The binder covers a surface of the Pseudomonas carbon storage regulator made up of several strands, their adjoining loops and a short helix near the end of the chain. It is an antibody Fv, and both VH and VL reach this surface. All structures are modelled, and every binding outcome is a prediction from the modelled interface, not a measurement.

Target: MDFTTKEGNAMSHLILTRRFGQSIVINVAPGADPEQALHQLLRDGITVEINRVEHGNVRVSIDAPRTIQILQVELIHS

Starting design: VH: QVQLVQSGAEVKKPGSSVKVSCKASGGTSNVNAWSWVRQAPGQGLEWMGGILLNLGKINYAQKFQGRVTITADESTSTAYMELSSLRSEDTAVYYCARVVVDRDTIEDIWGQGTMVTVSS VL: DIQMTQSPSTLSASVGDRVTITCRASRDIINNLAWYQQKPGKAPKLLIYLANKLASGVPSRFSGSGSGTEFTLTISSLQPDDFATYYCQQKDSYTNPTFGGGTKVEIK

Structure prediction before any mutation:
């Protein structure tokens, strides 16, 4: 009998704050195997939850496989 | 190792235009964005504009709106910044910059800078 | 536009000193603040992003703190390589991410 065990470090959890007009960029993580990333995405997906909206700020929780990178848009500007 | 190489120094007359190129080599980034920053002699850094290909957006600082055009050619990994109607106040070093994302952190990569001198 | 005010504009310090540079935003920018180091004749280099996260390869003597409108860059024990000009930049407005005026750290 085969057992499938969920790895404790296979998923990431990110909490961030966004304002109107701010974005999130999602891509395959640097150095990750693209086939593994696709497989994990198909299995687990990406969950985005809006936790709180206060004074124009939106608190967002994101769960994704560690092979998937999630970046606040301002990090990719200099 | 990603490197940004900019075009050479330019001497320009008032009223003319300059187009500075910035070529990326030595790797790829999963973030498709370019920024242009200038620095007049003895002065601070001034953001001019940037292109964020992930969102299909180009943004210019209001001070340069109407005089600056930023473009990128993905096939050659080259970005361009063109500044028109040059004045003596536009004498500065012009930098291009990109972000390289690692798994746990980020790093920025800057071109070597292009000196543009505007003189009569 | 979001204005960024750095202080002091210049400071003199000795090797081994603790150095603190401050940056104030004209509006709440949450934690969307970066710190850069620039040496004469060189391009700037990112030190800190998201107010308190070290960029790749940056020594641990550098640290950032603050949120909202008040931010600090701290160098816990100044080294010879740290004499440079430091800039903050807000990235809360990614369509116009403005720099502070800079702080030059000089040898006392």
């Amino acid at each position: 009998m085969d057992f499938t065990t969920k790895e404790g470090n296979a998923m990431s959890h990110l909490i961030l704050t966004r304002r109107f007009g701010q974005s999130i960029v999602i891509n395959v993580a640097p150095g990750a195997d693209p086939e593994q990333a696709l497989h994990q995405l198909l299995r687990d997906g990406i969950t985005v939850e809006i936790n709180r909206v206060e004074h124009g700020n939106v608190r967002v929780s994101i769960d994704a496989p560690r092979t998937i990178q999630i970046l606040q848009v301002e990090l990719i500007h200099s | 190792q990603v490197q940004l190489v900019q075009s050479g120094a330019e001497v320009k007359k008032p009223g003319s235009s300059v187009k500075v190129s910035c070529k990326a080599s030595g790797g790829t980034s999963n973030v498709n964005a370019w920024s242009w920053v200038r620095q007049a002699p003895g002065q601070g850094l001034e953001w001019m504009g940037g292109i964020l290909l992930n969102l299909g957006k180009i943004n210019y600082a209001q001070k340069f709106q109407g005089r600056v055009t930023i473009t990128a050619d993905e096939s050659t990994s080259t970005a361009y910044m063109e500044l028109s109607s040059l004045r003596s106040e536009d004498t500065a070093v012009y930098y291009c910059a990109r972000v390289v994302v690692d798994r746990d952190t980020i790093e920025d990569i800057w071109g070597q800078g292009t000196m543009v001198t505007v003189s009569s | 536009d979001i204005q960024m005010t750095q202080s002091p504009s210049t400071l003199s310090a000795s090797v081994g000193d603790r150095v603190t540079i401050t940056c104030r935003a004209s509006r709440d920018i949450i934690n969307n603040l970066a710190w850069y180091q620039q040496k004469p004749g060189k391009a700037p280099k990112l030190l800190i992003y998201l107010a308190n996260k070290l960029a790749s390869g940056v020594p641990s003597r550098f640290s950032g703190s603050g949120s909202g409108t008040e931010f600090t860059l701290t160098i816990s024990s100044l080294q010879p390589d740290d004499f440079a000009t430091y800039y903050c930049q807000q990235k809360d407005s990614y369509t116009n991410p403005t720099f502070g005026g800079g702080t030059k750290v000089e040898i006392k």

Numbering is sequential along each chain and follows no antibody scheme. Binder residues are marked VH or VL; unmarked residues belong to the target. Each round edits the reference, the best design so far.

## Round 1

The binder bearing glutamine in place of VL Asn32 and leucine in place of VL Gln89 is predicted to fall far short of the reference. Originally, VL Asn32 rests against Glu74 and VL Gln89 hydrogen-bonds to the Ser78 backbone. Leucine's side chain cannot make that bond, but the variant has no reliable pose, so the cause is uncertain.

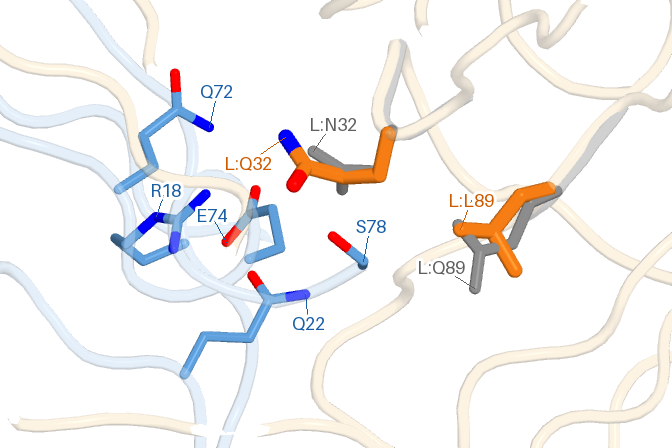
VL Gln32 and VL Leu89 are overlaid on the reference pose near Glu74 and Ser78, with old side chains gray, new ones orange and target residues blue. These views use one predicted model apiece and draw its polar contacts as dashes; a bond that most other predictions lack is treated as absent in the text.

## Round 2

For glutamate in place of VH Asn30 and histidine in place of VL Asp92, the prediction is greatly reduced binding. VH Asn30 hydrogen-bonds to Asn27, Val28 and Gln69, while VL Asp92 forms a salt bridge with Arg19 and hydrogen-bonds to Gln22. Changing the charge may upset either polar network, although the variant cannot be placed with confidence.

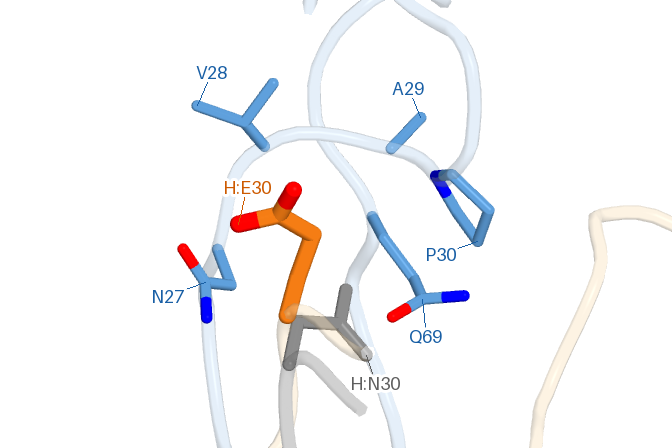
VH Glu30 is shown with Asn27, Val28 and Gln69.

## Round 3

With tyrosine in place of VL Asp92 and glycine in place of VL Tyr94, the modelled binder appears to underperform the reference by far. The edits remove a negative charge beside Arg19 and the ring lying against Val73 and His77. Either loss could matter, and no dependable pose emerges to distinguish them.

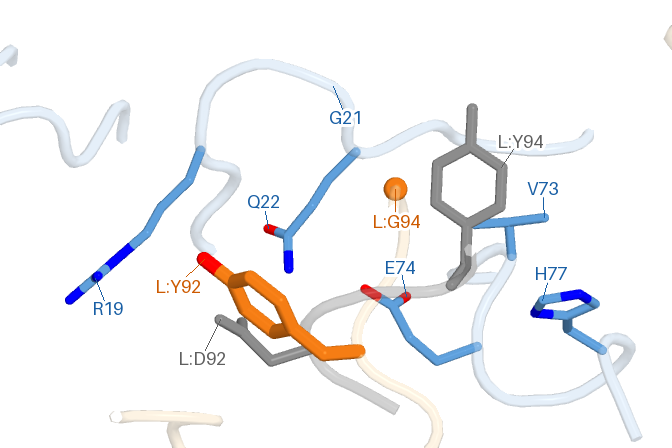
VL Tyr92 and VL Gly94 are shown with Arg19, Gln22, Val73 and His77.

## Round 4

With aspartate in place of VH Ser35 and tyrosine in place of VL Asp92, the binder is expected to rank far below the reference. Its placement is unresolved. VH Ser35 hydrogen-bonds to the backbone of Ser78, the last target residue, whose terminal carboxylate might repel an aspartate. Tyrosine again forfeits a salt bridge to Arg19.

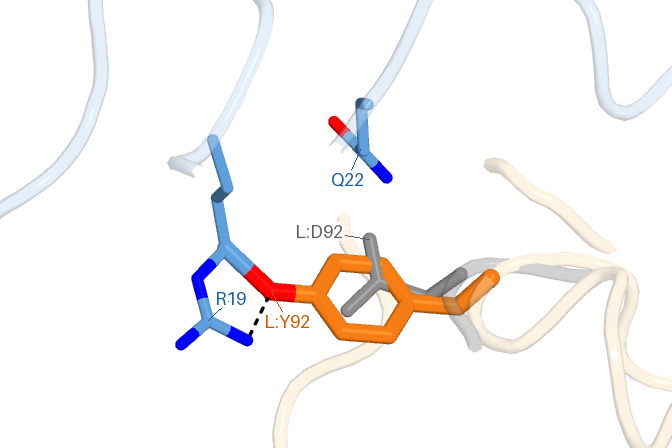
VL Tyr92 is shown with Arg19 and Gln22.

## Round 5

Relative to the reference, lysine in place of VH Ser35 and leucine in place of VL Tyr94 raise predicted affinity. Lysine lies against Ser78 without serine's hydrogen bond, and its positive charge may suit the chain end. Leucine keeps the His77 contact and exchanges Val73 for Glu74. VH Trp47 now presses against Ser78, and VH Asn59 gains a hydrogen bond to His77 as VL Lys91 loses one. The edits' contributions cannot be separated, and both are carried forward.

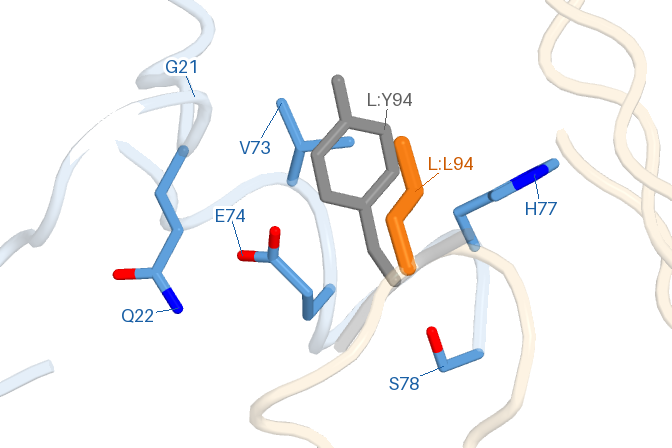
VL Leu94 is shown with Val73, Glu74 and His77.

## Round 6

On introducing glutamate in place of VL Ile29 and leucine in place of VL Tyr49, predicted binding goes down sharply. VL Ile29 only grazes Arg19, whereas the framework residue VL Tyr49 sits against Leu75. No trustworthy pose results; leucine may cover Leu75 less well, or glutamate may unsettle its own loop.

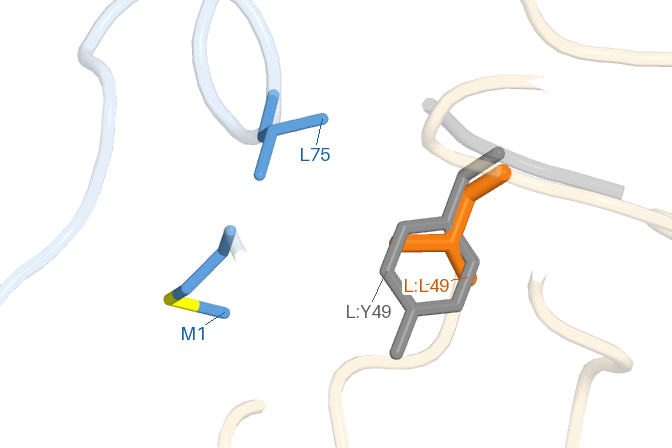
VL Leu49 is overlaid on the reference pose near Met1 and Leu75.

## Round 7

The binder bearing proline in place of VH Ala33 and aspartate in place of VH Gly50 is predicted to trail the reference by a wide margin. VH Ala33 contacts Ile76, and VH Gly50 lies just within reach of His77. The variant finds no convincing pose, perhaps because a rigid ring or an added charge fits poorly so near the helix.

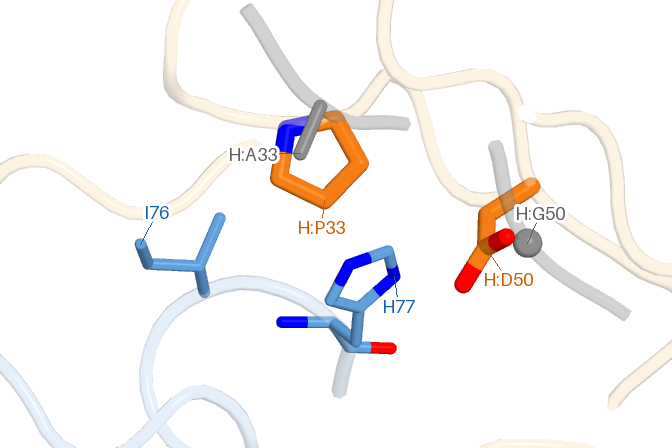
VH Pro33 and VH Asp50 are shown with Ile76 and His77.

## Round 8

For serine in place of VH Lys35 and glutamate in place of VL Asn32, the prediction is much weaker binding. In the reference, VH Lys35 meets Ser78 and VL Asn32 hydrogen-bonds to Gln72. The new contacts cannot be assigned, but both edits make the binder more negative, plausibly a drawback near Glu74 and the chain end.

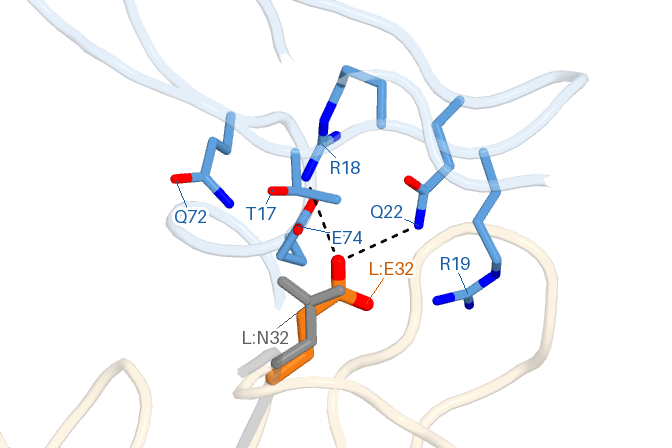
VL Glu32 is shown with Arg18, Gln72 and Glu74.

## Round 9

With tryptophan in place of VH Val31 and arginine in place of VL Leu50, the modelled binder appears to outbind the reference. Valine reaches only Ile76; tryptophan also spans Val25, Ile26, Asn27 and Leu71 and hydrogen-bonds to Gln69. Its broad ring seems well matched to this largely hydrophobic patch. Arginine gives up Met1 but stays against Leu75 and adds a hydrogen bond to Gln72. Either edit may contribute, and both enter the reference.

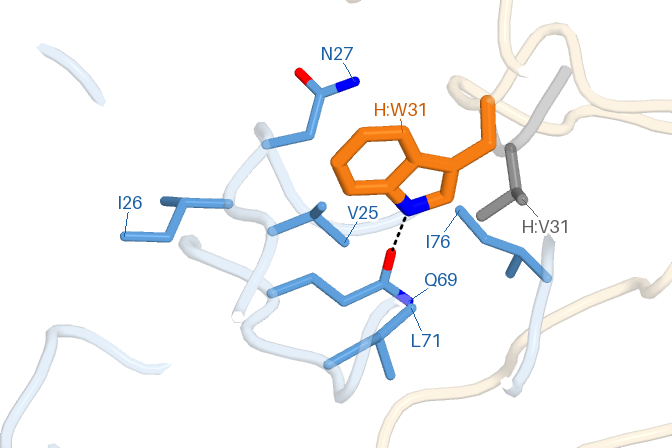
VH Trp31 is shown with Val25, Ile26, Asn27, Gln69, Leu71 and Ile76.

## Round 10

With asparagine in place of VH Trp31 and threonine in place of VH Arg103, the binder is expected to rank far below the reference. Asparagine merely brushes Ile76, abandoning the rest of tryptophan's patch, and threonine loses arginine's contact with Arg66. VL Asp28 also loses its salt bridge to Arg19. The vacated patch probably matters, though its share is not isolated.

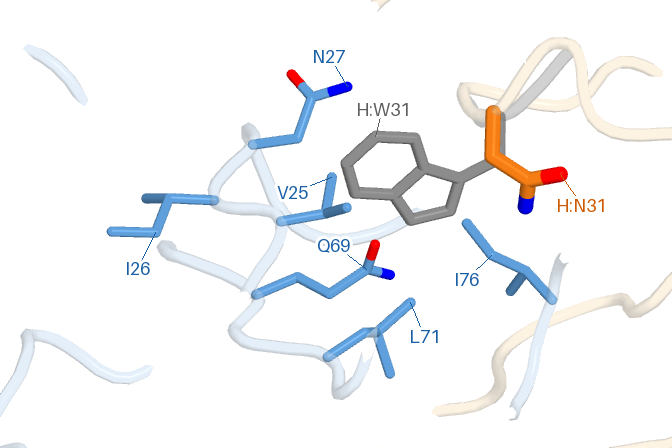
VH Asn31 is shown with Val25, Gln69, Leu71 and Ile76.

## Round 11

Relative to the reference, arginine in place of VH Lys57 and glycine in place of VL Asp92 lower predicted affinity. Arginine keeps the His77 contact and trades Val73 for a hydrogen bond to Ser23. Glycine retains neither the salt bridge to Arg19 nor the hydrogen bonds to Gln22, a loss that may outweigh the new bond.

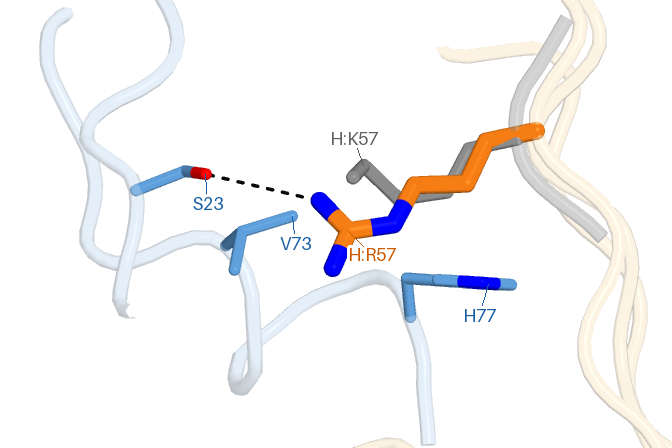
VH Arg57 is shown with Ser23, Val73 and His77.

## Round 12

On introducing tyrosine in place of both VH Arg103 and VL Gln89, predicted binding goes down. The rings still contact Arg66 and Ser78, respectively, but glutamine's hydrogen bond to the Ser78 backbone disappears. VH Trp47 also ceases to rest against Ser78, suggesting that the bulkier VL side chain crowds the chain end.

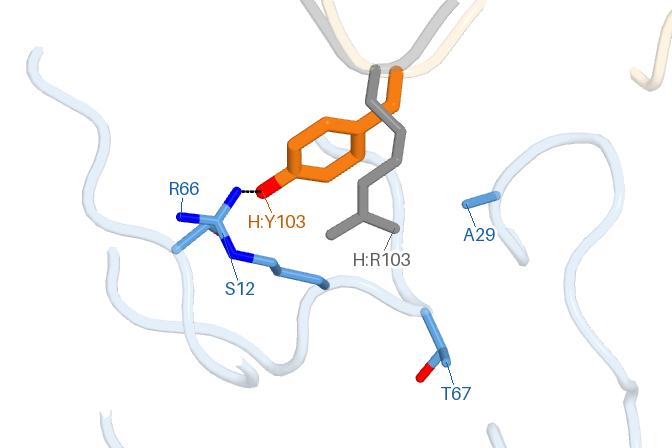
VH Tyr103 is shown with Ala29, Arg66 and Thr67.

## Round 13

The binder bearing methionine in place of VH Leu55 and tyrosine in place of VL Asp92 is predicted to underperform the reference. Methionine touches Val25 as leucine does. Tyrosine lies against Arg19 and hydrogen-bonds to it, but the charge pairing and the bonds to Gln22 are gone, and VL Asp28 loses its bonds to Arg19. A neutral ring seems an incomplete substitute for the carboxylate.

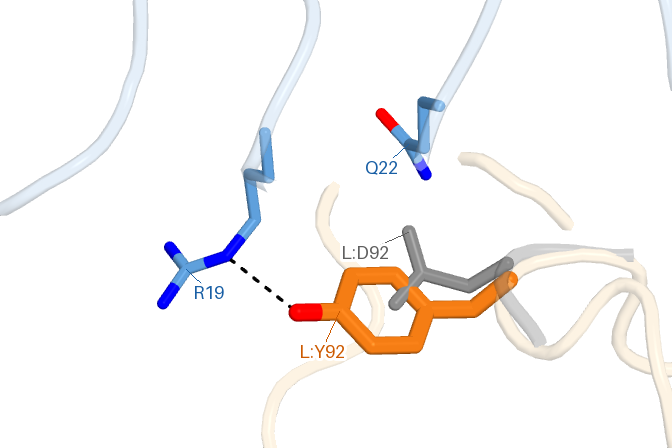
VL Tyr92 is shown with Arg19 and Gln22.

## Round 14

For alanine in place of VH Leu55 and proline in place of VH Val101, the prediction is enhanced binding. Alanine largely withdraws from Val25, and proline keeps valine's contacts with Gln69 and Leu71. Elsewhere, VH Lys57 leaves Val73 and hydrogen-bonds to Ser23, while Arg19 gains packing from VL Asp92 but loses its salt bridge to VL Asp28. These exchanges do not clearly explain the gain; proline may stiffen the loop favorably. Both edits are carried forward.

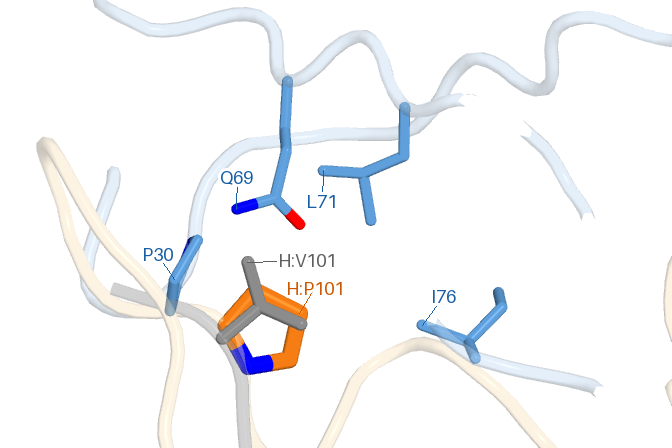
VH Pro101 is shown with Gln69, Leu71 and Ile76.

## Round 15

With glutamate in place of VH Gly50 and glycine in place of VH Asn54, the modelled binder appears far weaker than the reference. Glutamate hydrogen-bonds to His77 and the Ser78 backbone, where the glycine backbone bonds only to His77. However, VH Ala33 and VH Leu52 lose Ile76, and VH Trp47 loses His77, so the added bulk may displace existing packing. Removing VH Asn54 costs a marginal contact with Asn27.

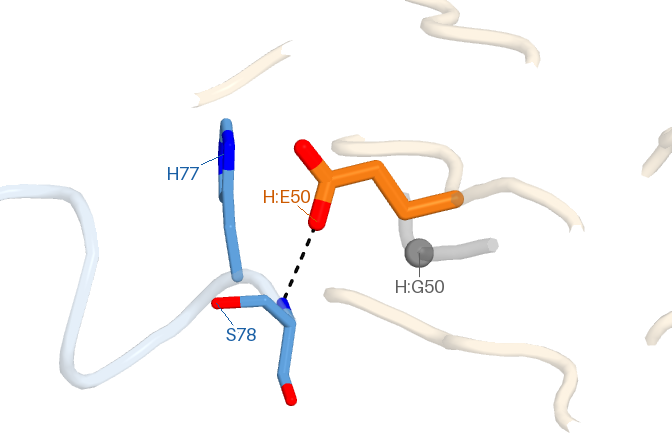
VH Glu50 is shown with His77 and Ser78.

## Round 16

With tyrosine in place of VH Leu52 and glutamate in place of VL Ile29, the binder is expected to rank far below the reference. Tyrosine adds His77 to leucine's contacts with Val25 and Ile76, and glutamate turns a glancing approach to Arg19 into a salt bridge. Yet the pose shifts, and His77 loses its contacts with VH Trp47 and VH Gly50. The local gains apparently come at the expense of overall fit.

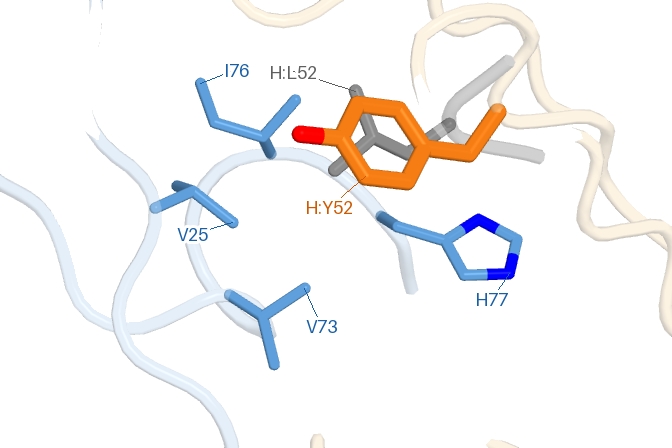
VH Tyr52 is shown with Val25, Ile76 and His77.

## Round 17

Relative to the reference, serine in place of VH Lys35 and asparagine in place of VH Pro101 greatly lower predicted affinity. Serine recovers its hydrogen bond to the Ser78 backbone, but VH Trp47 no longer lies against His77 or Ser78. Asparagine only skims Gln69, Leu71 and Ile76, and its polar amide probably suits this surface less than proline's nonpolar ring.

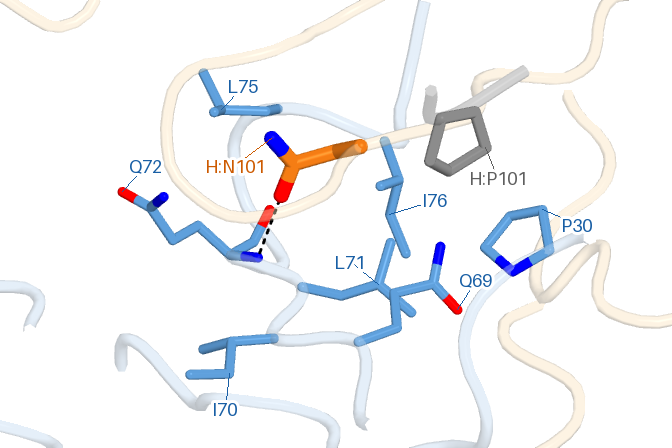
VH Asn101 is shown with Gln69, Leu71 and Ile76.

## Round 18

On introducing threonine in place of VH Lys57 and arginine in place of VL Ile30, predicted binding stays about level. Threonine exchanges the Ser23 hydrogen bond for contact with His77, and arginine keeps Thr17 and Arg19 but loses Asn57. A restored salt bridge from VL Asp28 to Arg19 may offset one lost between VH Asp104 and Arg66. Neither edit is retained.

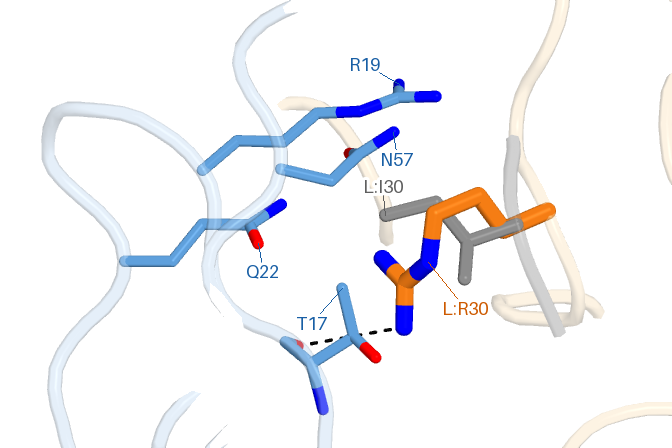
VL Arg30 is shown with Thr17, Arg19 and Asn57.

## What the predictions favor

The best design is that of round 14, which also carries the edits of rounds 5 and 9. It is predicted to bind far better than the starting design, and its interface is modelled with moderate confidence.

Final design: VH: QVQLVQSGAEVKKPGSSVKVSCKASGGTSNWNAWKWVRQAPGQGLEWMGGILLNAGKINYAQKFQGRVTITADESTSTAYMELSSLRSEDTAVYYCARVVPDRDTIEDIWGQGTMVTVSS VL: DIQMTQSPSTLSASVGDRVTITCRASRDIINNLAWYQQKPGKAPKLLIYRANKLASGVPSRFSGSGSGTEFTLTISSLQPDDFATYYCQQKDSLTNPTFGGGTKVEIK

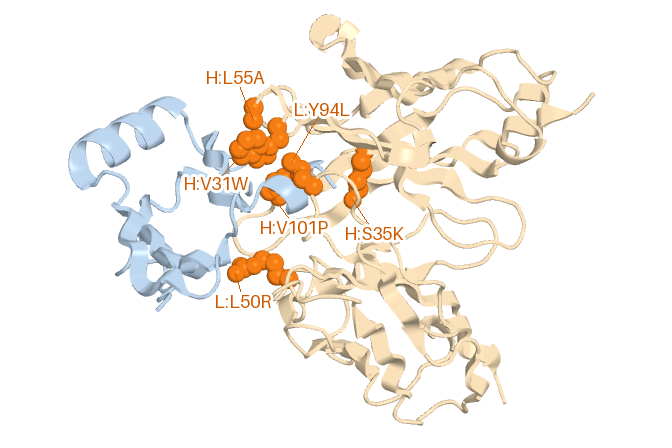
The final complex shows the target in pale blue and the binder in pale orange, with side chains that differ from the start as orange spheres.

Because every edit is tested with a partner, preferences at single positions are inferences. The predictions favor nonpolar cover over Val25, Leu71 and Ile76: a broad aromatic at VH Trp31, supported by the aliphatic VH Ala33, VH Leu52, VH Val99 and VH Pro101. At the edge, the small VH Ala55 suffices.

Around the helix and chain end, they favor VH Lys35 and the hydrogen-bonding VL Gln89 at Ser78, with VH Trp47 and VL Leu94 against His77 and room left by VH Gly50. VL Tyr49 and VL Arg50 cover Leu75, while VL Arg50 and VL Asn32 offer hydrogen bonds to Gln72. At Arg19 and Gln22 they favor the carboxylate of VL Asp92, as every variant replacing it ranks lower.

The predictions disfavor small polar residues at VH positions 31 and 101, new acidic residues near the helix and chain end, and glutamate in place of VL Ile29. They also disfavor added bulk at VH Gly50, VH Leu52 or VL Gln89, where fresh contacts come with the loss of established ones.